# An Antibody Fv Against Cupin, Swap by Swap

The target is Cupin, from a Bacillota bacterium.

Target sequence: MKKFPEFIRNEKNRVPDAPEGMEGFVFDGADGSQVVLWENSSGGSVGLHSHDYWEYCYVLDGVYEGIVDGKPVTLGPGDECVIPPGVPHEGKHSANYRALDIFGGQRVKR

Starting antibody Fv, heavy (H:) and light (L:) chains: VH: QVQLQQSGAELVRPGTSVKVSCKASGYSSHILFMEWIKQRPGQGLEWIGVIDSYNGETNYNEKFRVKATLTADKSSSTAYMQLSSLTSDDSAVYFCARNFGYYWGQGTLVTVSA VL: DIVMTQAAPSVPVTPGESVSISCRSSKSLDYDIRNIFLFWFLQRPGQSPQVLIYRASYRASGVPDRFSGSGSGTAFTLRISRVEAEDVGVYYCMQDYSDPFTFGSGTRLEIK

Computed backbone of the complex, before any changes:
């Protein structure tokens, strides 16, 4: 599985309490936004939820399948998805999945 | 729009095997999970199992664990189901489905006849 | 295995009327308030099934708002208001709470 460069994989920025086989590295913006870079060695899922800020997802490796506002989405490498505030969404990802998520708010508490 | 195109109808004899294909095409033809469902004539739906096309991992309904073998080729966006040791009870329409059941193939009729 | 029960094998309805289709599970399908592992599908004559409702109450995109799902735990209802001729078919509930995923036996909607 391809990994992000060492400076991204900083232990101080590791997403806490990630499920086994999932690793993330979070970077906080001065405006209260967050960037999370995911290295998920195992397949997994995130259940149906919503949040009051925007989300942008960009897939680097692997595949993501989801439901966003009742519409099916499938994202392979180079595909992107934008989720407006308040929109219900859920999904699952392949093994060896790398993605970039940008949130207009605090998705990860640390 | 994603489409799932299944292989054509099969007329086969008892004791033989058959392999059904399901090819994803369209704007987002990537596949991750492919589900397989059996429907006997005039009857309801039975889940056979699922394959993760990325790593080949499978999970079967125990009822079908010996009967069905699921495989996938991610480079061609195609999933396969092989049915073995066919009997008349295997006569049915078989569907592939993905994306939480949003996309279904057109179905493949398998008829097992002496 | 989780048993899904649709007690009514068919429901006749007059166009323009409303109907409810029931489904029960042998085990609670609730993971949390939003994650209720219950789907509703419609299979029209000669067609593949199509998703109507996911997570018990969320409509799939493109499904008219006269379709609504409700319920939690072990009891679920699909309500169809102002039934139209195109609604004819068999309605299935399905759970994906645990493997194997299982379907109800189906409820056929028939226009009188």

Everything here, structures and outcomes alike, is computed; no assay has measured any of this binding.

## H:F100H

What happens when the phenylalanine at H:100, in CDR-H3, becomes histidine? (Residues are numbered sequentially along each chain.) Predicted binding is reduced, so the starting design stays the incumbent. F100 packs on the target's G66, I67 and K92. H100 keeps only K92, now through a hydrogen bond. Nearby, H:N99 loses its packing on P72 and its hydrogen bonds to T74 and the backbone of V73. Histidine is smaller and more polar than phenylalanine, which probably suits a surface containing I67 less well.

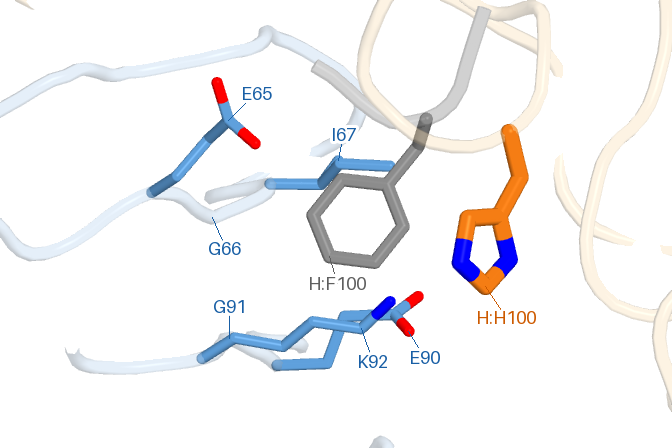
Close-up of H:F100H, with the old side chain gray, the new one orange and the target's E65, G66, I67, E90, G91 and K92 blue. The close-ups each come from a single predicted structure, whose polar contacts are dashed; a bond that most other predictions lack is treated as absent in the text.

## L:A60D

Can a small alanine in CDR-L2, at L:60, give way to aspartate? In silico, the swap underperforms the incumbent by a wide margin and is dropped. A60 itself does little, making only slight contact with the target's G70, and the model cannot place D60 with any confidence. A likely reason is that this spot close to the target has little tolerance for a side chain that is both larger and charged, though one swap cannot say which property matters more.

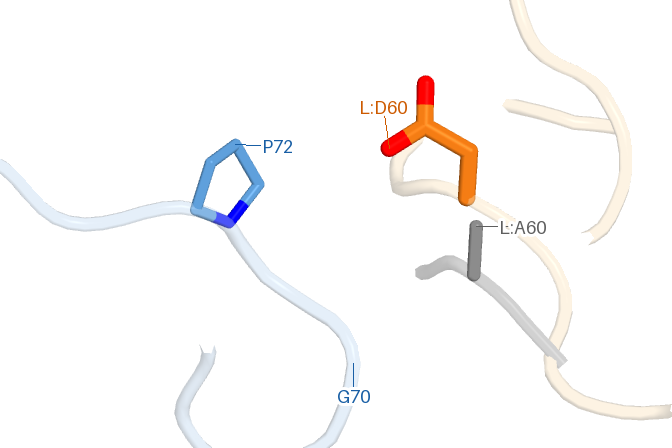
Close-up of L:A60D with the target's G70 and P72.

## L:Y58I

Does L:58, also in CDR-L2, need its aromatic ring, or will isoleucine do? Predicted binding is reduced, and the tyrosine stays. Y58 packs on the target's L48 and P88, whereas I58 reaches only L48. Elsewhere the changes are mixed: H:N99, H:F100 and L:R34 pick up contacts with E65 and H49, while H:Y54 lets go of N96 and L:R55 no longer packs on E90. The smaller side chain, without a ring to lay against P88, is the probable weakness.

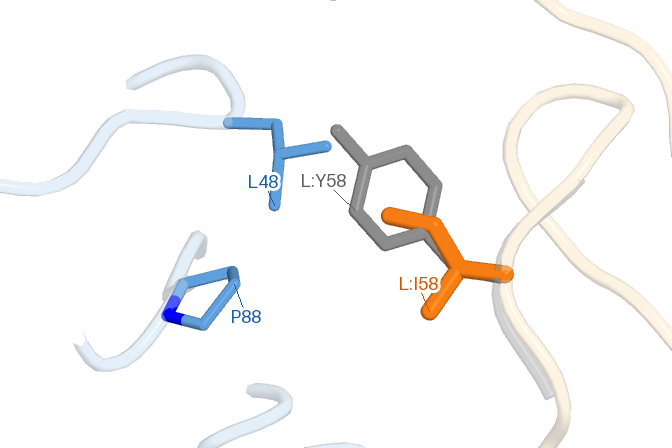
Close-up of L:Y58I with the target's L48 and P88.

## H:L32I with H:F33L

How does CDR-H1 respond when two neighbours change together, L32 to isoleucine and F33 to leucine? The pair underperforms in silico, and neither swap is carried forward. L32 packs on the target's V63, E65, K92, H93 and S94, and its backbone hydrogen-bonds to E65. I32 loses that hydrogen bond and K92, gaining Y64. L33 still packs on K92, as F33 did. H:Y54 also loses A95 and N96, and H:N99 loses P72. Position 32 shows the larger change in contacts, but the trial cannot divide the blame between the two swaps.

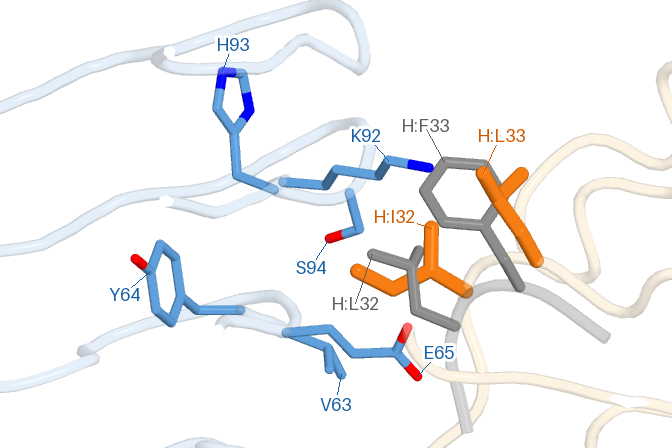
Close-up of H:L32I and H:F33L with the target's V63, Y64, E65, K92, H93 and S94.

## H:H30Y with H:N99V

What if H30 in CDR-H1 becomes tyrosine while N99 in CDR-H3 becomes valine? Predicted binding is improved, and both swaps enter the new incumbent. Y30 keeps the packing on the target's V63 and G76 that H30 had, and adds P77. V99 still packs on E65 and P72 but gives up the hydrogen bonds N99 made to T74 and to the backbone of V73. H:Y54 loses N96. The larger aromatic side chain at 30 may help, but since the two arrive together, neither can claim the gain.

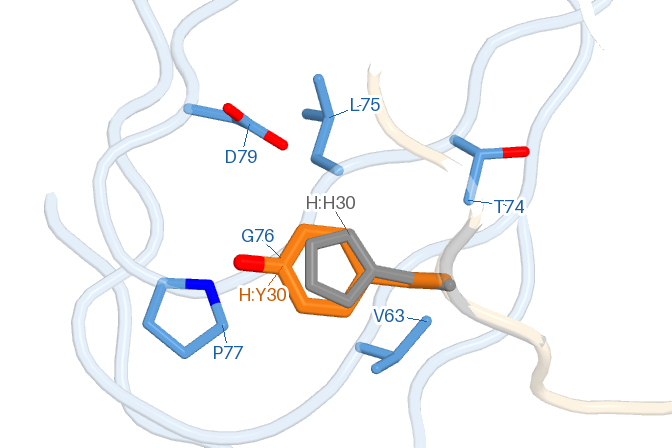
Close-up of H:H30Y with the target's V63, T74, L75, G76, P77 and D79.

## L:R55I

Can the arginine at L:55, in CDR-L2, be replaced by isoleucine? Predicted binding is greatly reduced, and R55 stays in the incumbent. The arginine packs on the target's L48 and E90 and forms a salt bridge with E90. The model finds no trustworthy position for I55. Isoleucine carries no charge, so it cannot answer the negative charge of E90, and that is the likeliest reason for the drop.

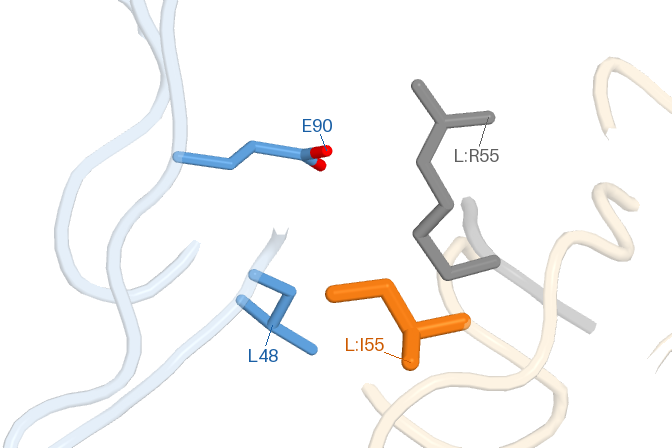
Close-up of L:R55I with the target's L48 and E90.

## H:Y102L with L:N35R

What follows from trading Y102 in CDR-H3 for leucine and N35 in CDR-L1 for arginine? This pair underperforms the incumbent in silico, and both original residues remain. Y102 packs on the target's I67, G70 and P72 and hydrogen-bonds to the backbone of G70; L102 keeps only I67 and P72. On the light chain, R35 still packs on G47 and L48 but loses N35's hydrogen bond to the backbone of L48. Each swap costs contacts, and nothing here separates their effects.

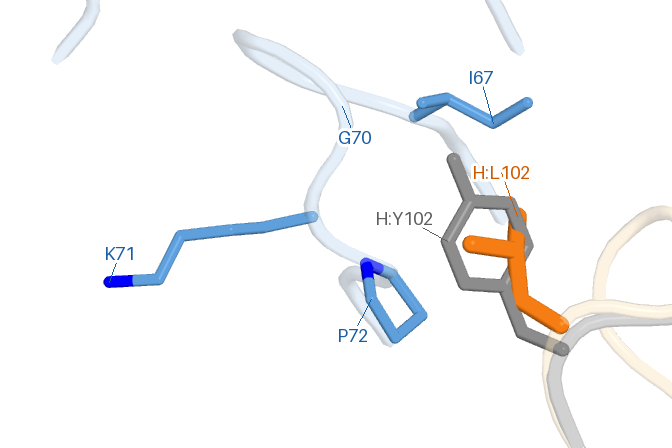
Close-up of H:Y102L with the target's I67, G70, K71 and P72.

## L:R55V

Does valine, smaller than isoleucine, fare any differently at L:55? Predicted binding is again far lower than the incumbent's, so the arginine is kept. V55 has a modelled position and still packs on the target's L48, but the packing and salt bridge with E90 are gone. Across the interface, H:L32 loses its backbone hydrogen bond to E65 and its packing on K92. As with isoleucine, the missing positive charge opposite E90 is the probable cause.

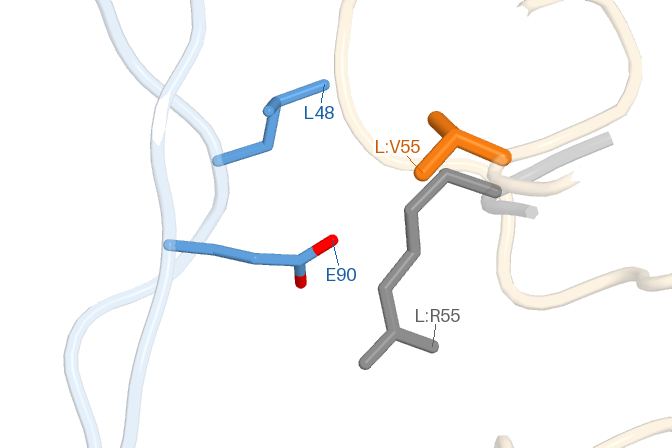
Close-up of L:R55V with the target's L48 and E90.

## H:Y27T

How much does the tyrosine at H:27, in CDR-H1, matter if threonine takes its place? Predicted binding is essentially unchanged, and the incumbent keeps Y27. The tyrosine has only a glancing contact with the target's D79, and T27 has no lasting contact at all. With so little to lose, a flat result is unsurprising.

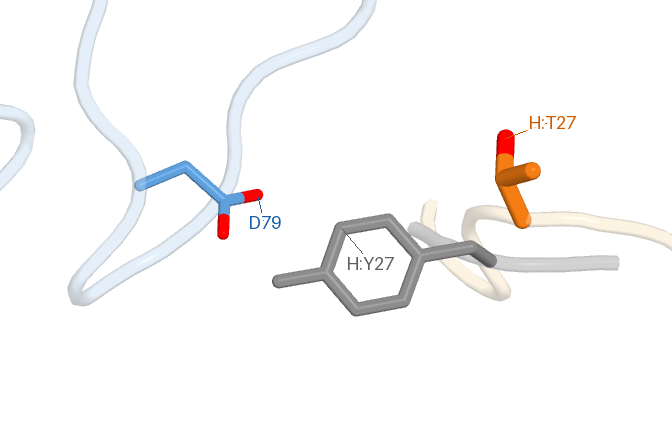
Close-up of H:Y27T with the target's D79.

## H:Y54F

Is the hydroxyl of Y54, in CDR-H2, doing useful work, or can phenylalanine stand in? The swap leaves predicted binding about where it was and is not adopted. Y54 packs on the target's G62, V63 and S94; F54 keeps G62 and S94 and loses V63. The ring, common to both residues, probably supplies most of what this position offers.

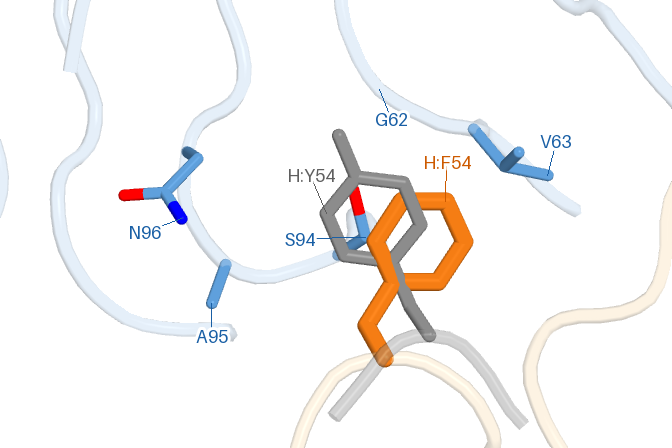
Close-up of H:Y54F with the target's G62, V63, S94, A95 and N96.

## H:Y102F

And if the hydroxyl is removed at H:102 in CDR-H3, keeping the ring? F102 outperforms the incumbent in silico and is carried forward, joining Y30 and V99. It packs on the target's I67, G70 and P72 just as Y102 did, but without the tyrosine's hydrogen bond to the backbone of G70. The contacts alone would not predict a gain. One possible reading is that a less polar ring suits the neighbourhood of I67 and P72 better.

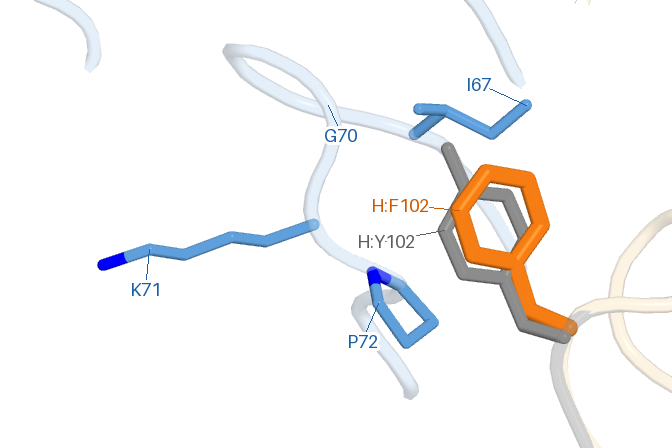
Close-up of H:Y102F with the target's I67, G70, K71 and P72.

## H:F33E

Could a negative charge at H:33, in CDR-H1, make use of the target's K92? Predicted binding stays level with the incumbent, and F33 is retained. F33 packs on K92, and its backbone hydrogen-bonds to E65. E33 keeps the packing and adds a salt bridge with K92, but the backbone hydrogen bond disappears. The gain and the loss may roughly cancel.

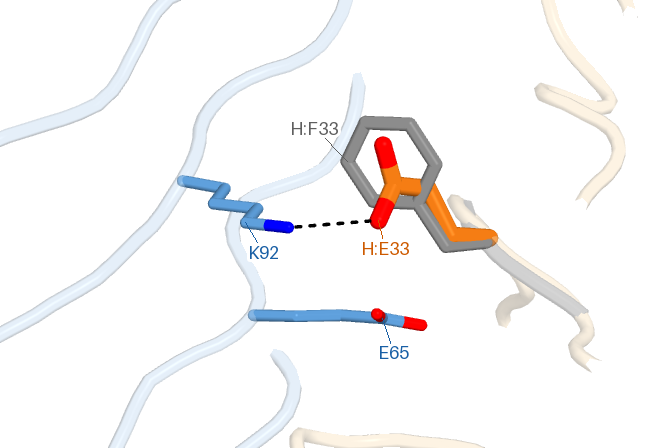
Close-up of H:F33E with the target's E65 and K92.

## H:F33E with L:R34L

Does the same glutamate behave differently when R34, in CDR-L1, becomes leucine alongside it? No clear difference from the incumbent appears in predicted binding, and neither swap is kept. E33 again forms its salt bridge with the target's K92, this time without packing on it, and F33's backbone hydrogen bond to E65 is lost. L34 exchanges R34's hydrogen bond with S50 for packing on L48. Both sites seem to trade one kind of contact for another.

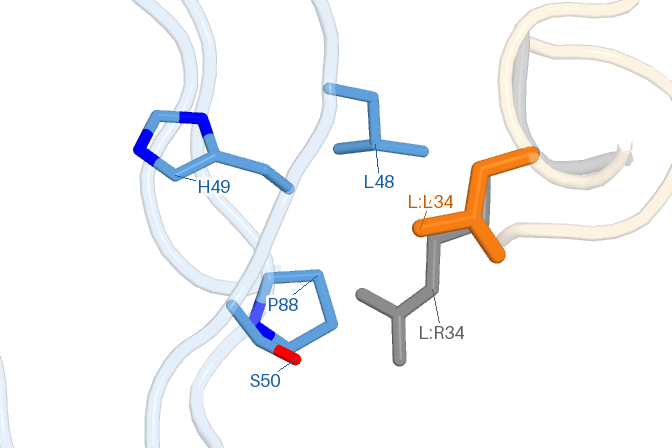
Close-up of L:R34L with the target's L48, H49, S50 and P88.

## H:L32V

What does H:32, in CDR-H1, make of valine, a slightly smaller hydrophobic residue? Predicted binding falls a long way, and the incumbent keeps L32. The leucine packs on the target's V63, E65, K92, H93 and S94, with a backbone hydrogen bond to E65. V32 holds only V63 and S94. Staying hydrophobic is evidently not enough in the model; the size and shape of leucine probably matter too.

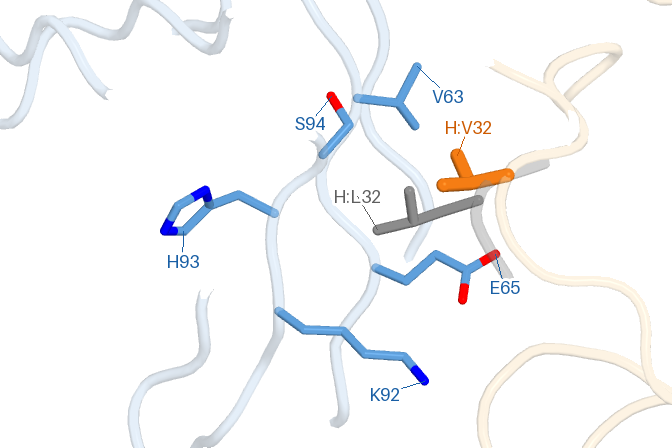
Close-up of H:L32V with the target's V63, E65, K92, H93 and S94.

## L:R34L

Taken alone, what does leucine do at L:34 in CDR-L1? Predicted binding is unchanged within the resolution of the comparison, so R34 remains. As in the paired trial, the hydrogen bond to the target's S50 gives way to packing on L48. Polar contact and hydrophobic contact appear to be worth about the same here.

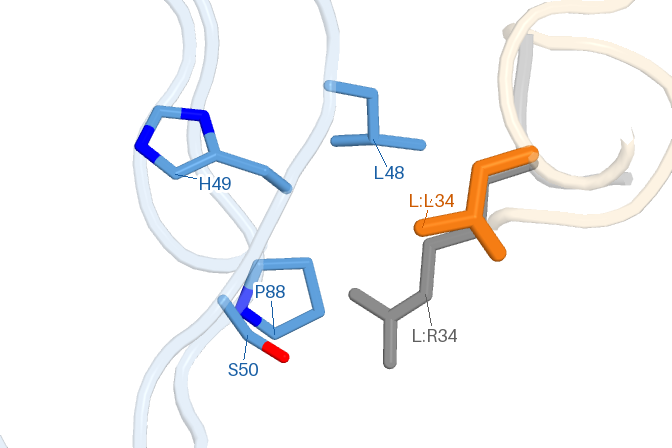
Close-up of L:R34L, tried alone, with the target's L48, H49, S50 and P88.

## H:Y30L with L:R34S

What if Y30 in CDR-H1 becomes leucine and R34 in CDR-L1 becomes serine? Predicted binding is much the same as the incumbent's, which stands. Y30 packs on the target's V63, G76 and P77, while L30 only grazes T74, L75, G76 and D79. S34 loses the hydrogen bond to S50 and scarcely meets L48. H:S28 also drops its hydrogen bond to the backbone of T74. So many lost contacts would suggest a decline, and nothing in the modelled interface explains why none is predicted.

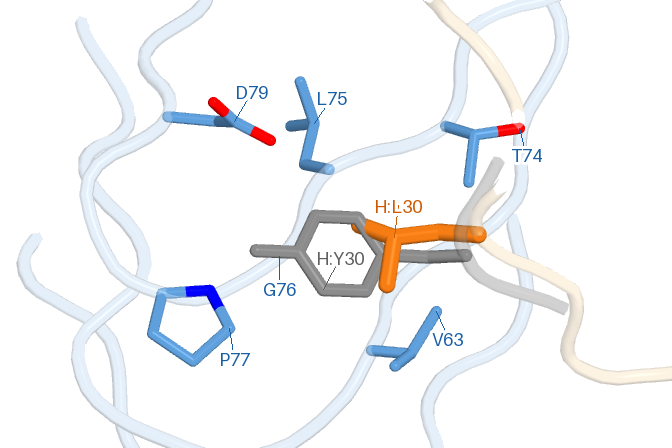
Close-up of H:Y30L with the target's V63, T74, L75, G76, P77 and D79.

## H:Y54F with L:R34L

Do the phenylalanine at H:54, in CDR-H2, and the leucine at L:34, in CDR-L1, add up to something together? As a pair they match the incumbent in silico without surpassing it, and neither is adopted. F54 keeps the target's G62, S94 and A95 and loses V63. L34 once more trades the hydrogen bond with S50 for packing on L48. H:S28 loses its hydrogen bond to the backbone of T74, with no visible penalty.

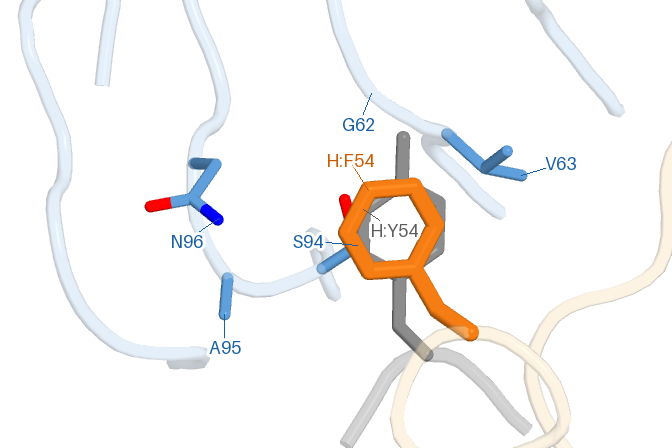
Close-up of H:Y54F with the target's G62, V63, S94, A95 and N96.

## H:S28N

Can asparagine, a larger polar residue, do more than serine at H:28 in CDR-H1? Predicted binding does not shift noticeably, and S28 stays. N28 preserves the hydrogen bond to the backbone of the target's T74, and adds packing on T74 and a hydrogen bond to D79. Why these extra contacts bring no predicted benefit is not clear from the structure.

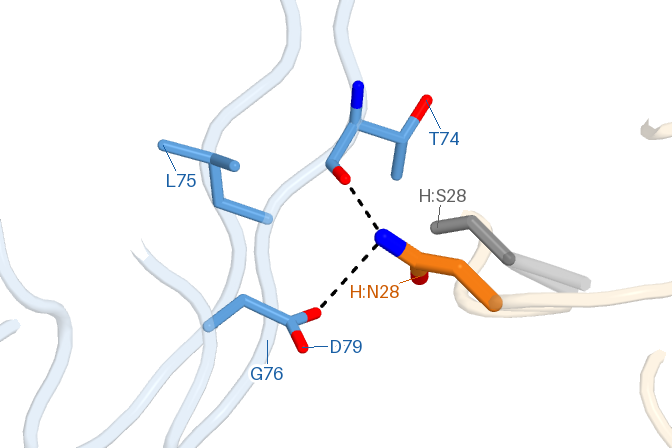
Close-up of H:S28N with the target's T74, L75, G76 and D79.

## The design that stands at the end

The overall best is the incumbent from the H:Y102F trial. It carries three swaps, H:H30Y, H:N99V and H:Y102F, on an unchanged light chain, and its predicted binding is far better than that of the starting design.

Final design: VH: QVQLQQSGAELVRPGTSVKVSCKASGYSSYILFMEWIKQRPGQGLEWIGVIDSYNGETNYNEKFRVKATLTADKSSSTAYMQLSSLTSDDSAVYFCARVFGFYWGQGTLVTVSA VL: DIVMTQAAPSVPVTPGESVSISCRSSKSLDYDIRNIFLFWFLQRPGQSPQVLIYRASYRASGVPDRFSGSGSGTAFTLRISRVEAEDVGVYYCMQDYSDPFTFGSGTRLEIK

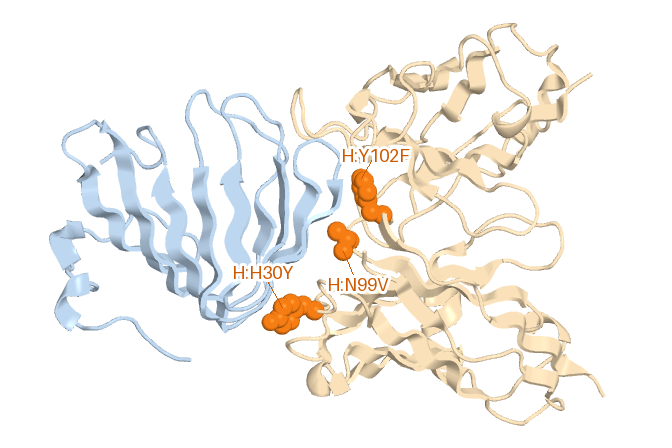
The whole final complex, with the target pale blue, the binder pale orange and the side chains that differ from the start as orange spheres.

## What this target wants from a binder

The predictions favor a positive charge at L:55 to meet the target's E90: both uncharged replacements cost a great deal. They favor leucine at H:32, where valine alone is far worse and isoleucine, tested only beside H:F33L, also loses. Aromatic side chains are favored at H:100 and L:58, against I67 and P88 respectively. At H:102 phenylalanine beats tyrosine; leucine did poorly there, but only in company with L:N35R.

Tyrosine at H:30 and valine at H:99 are favored as a pair, with their separate shares unknown. H:27, H:28, H:33, H:54 and L:34 look more forgiving, since the replacements tried there, alone or paired, mostly leave predicted binding about level; the one exception, H:F33L, came paired with H:L32I.

What to avoid is a charged side chain such as aspartate at L:60, and any assumption that more hydrogen bonds mean a better design. H:Y102F loses one and improves; H:S28N gains one and does not. H:R98, which forms a salt bridge with E65, was never varied, so its importance remains an expectation.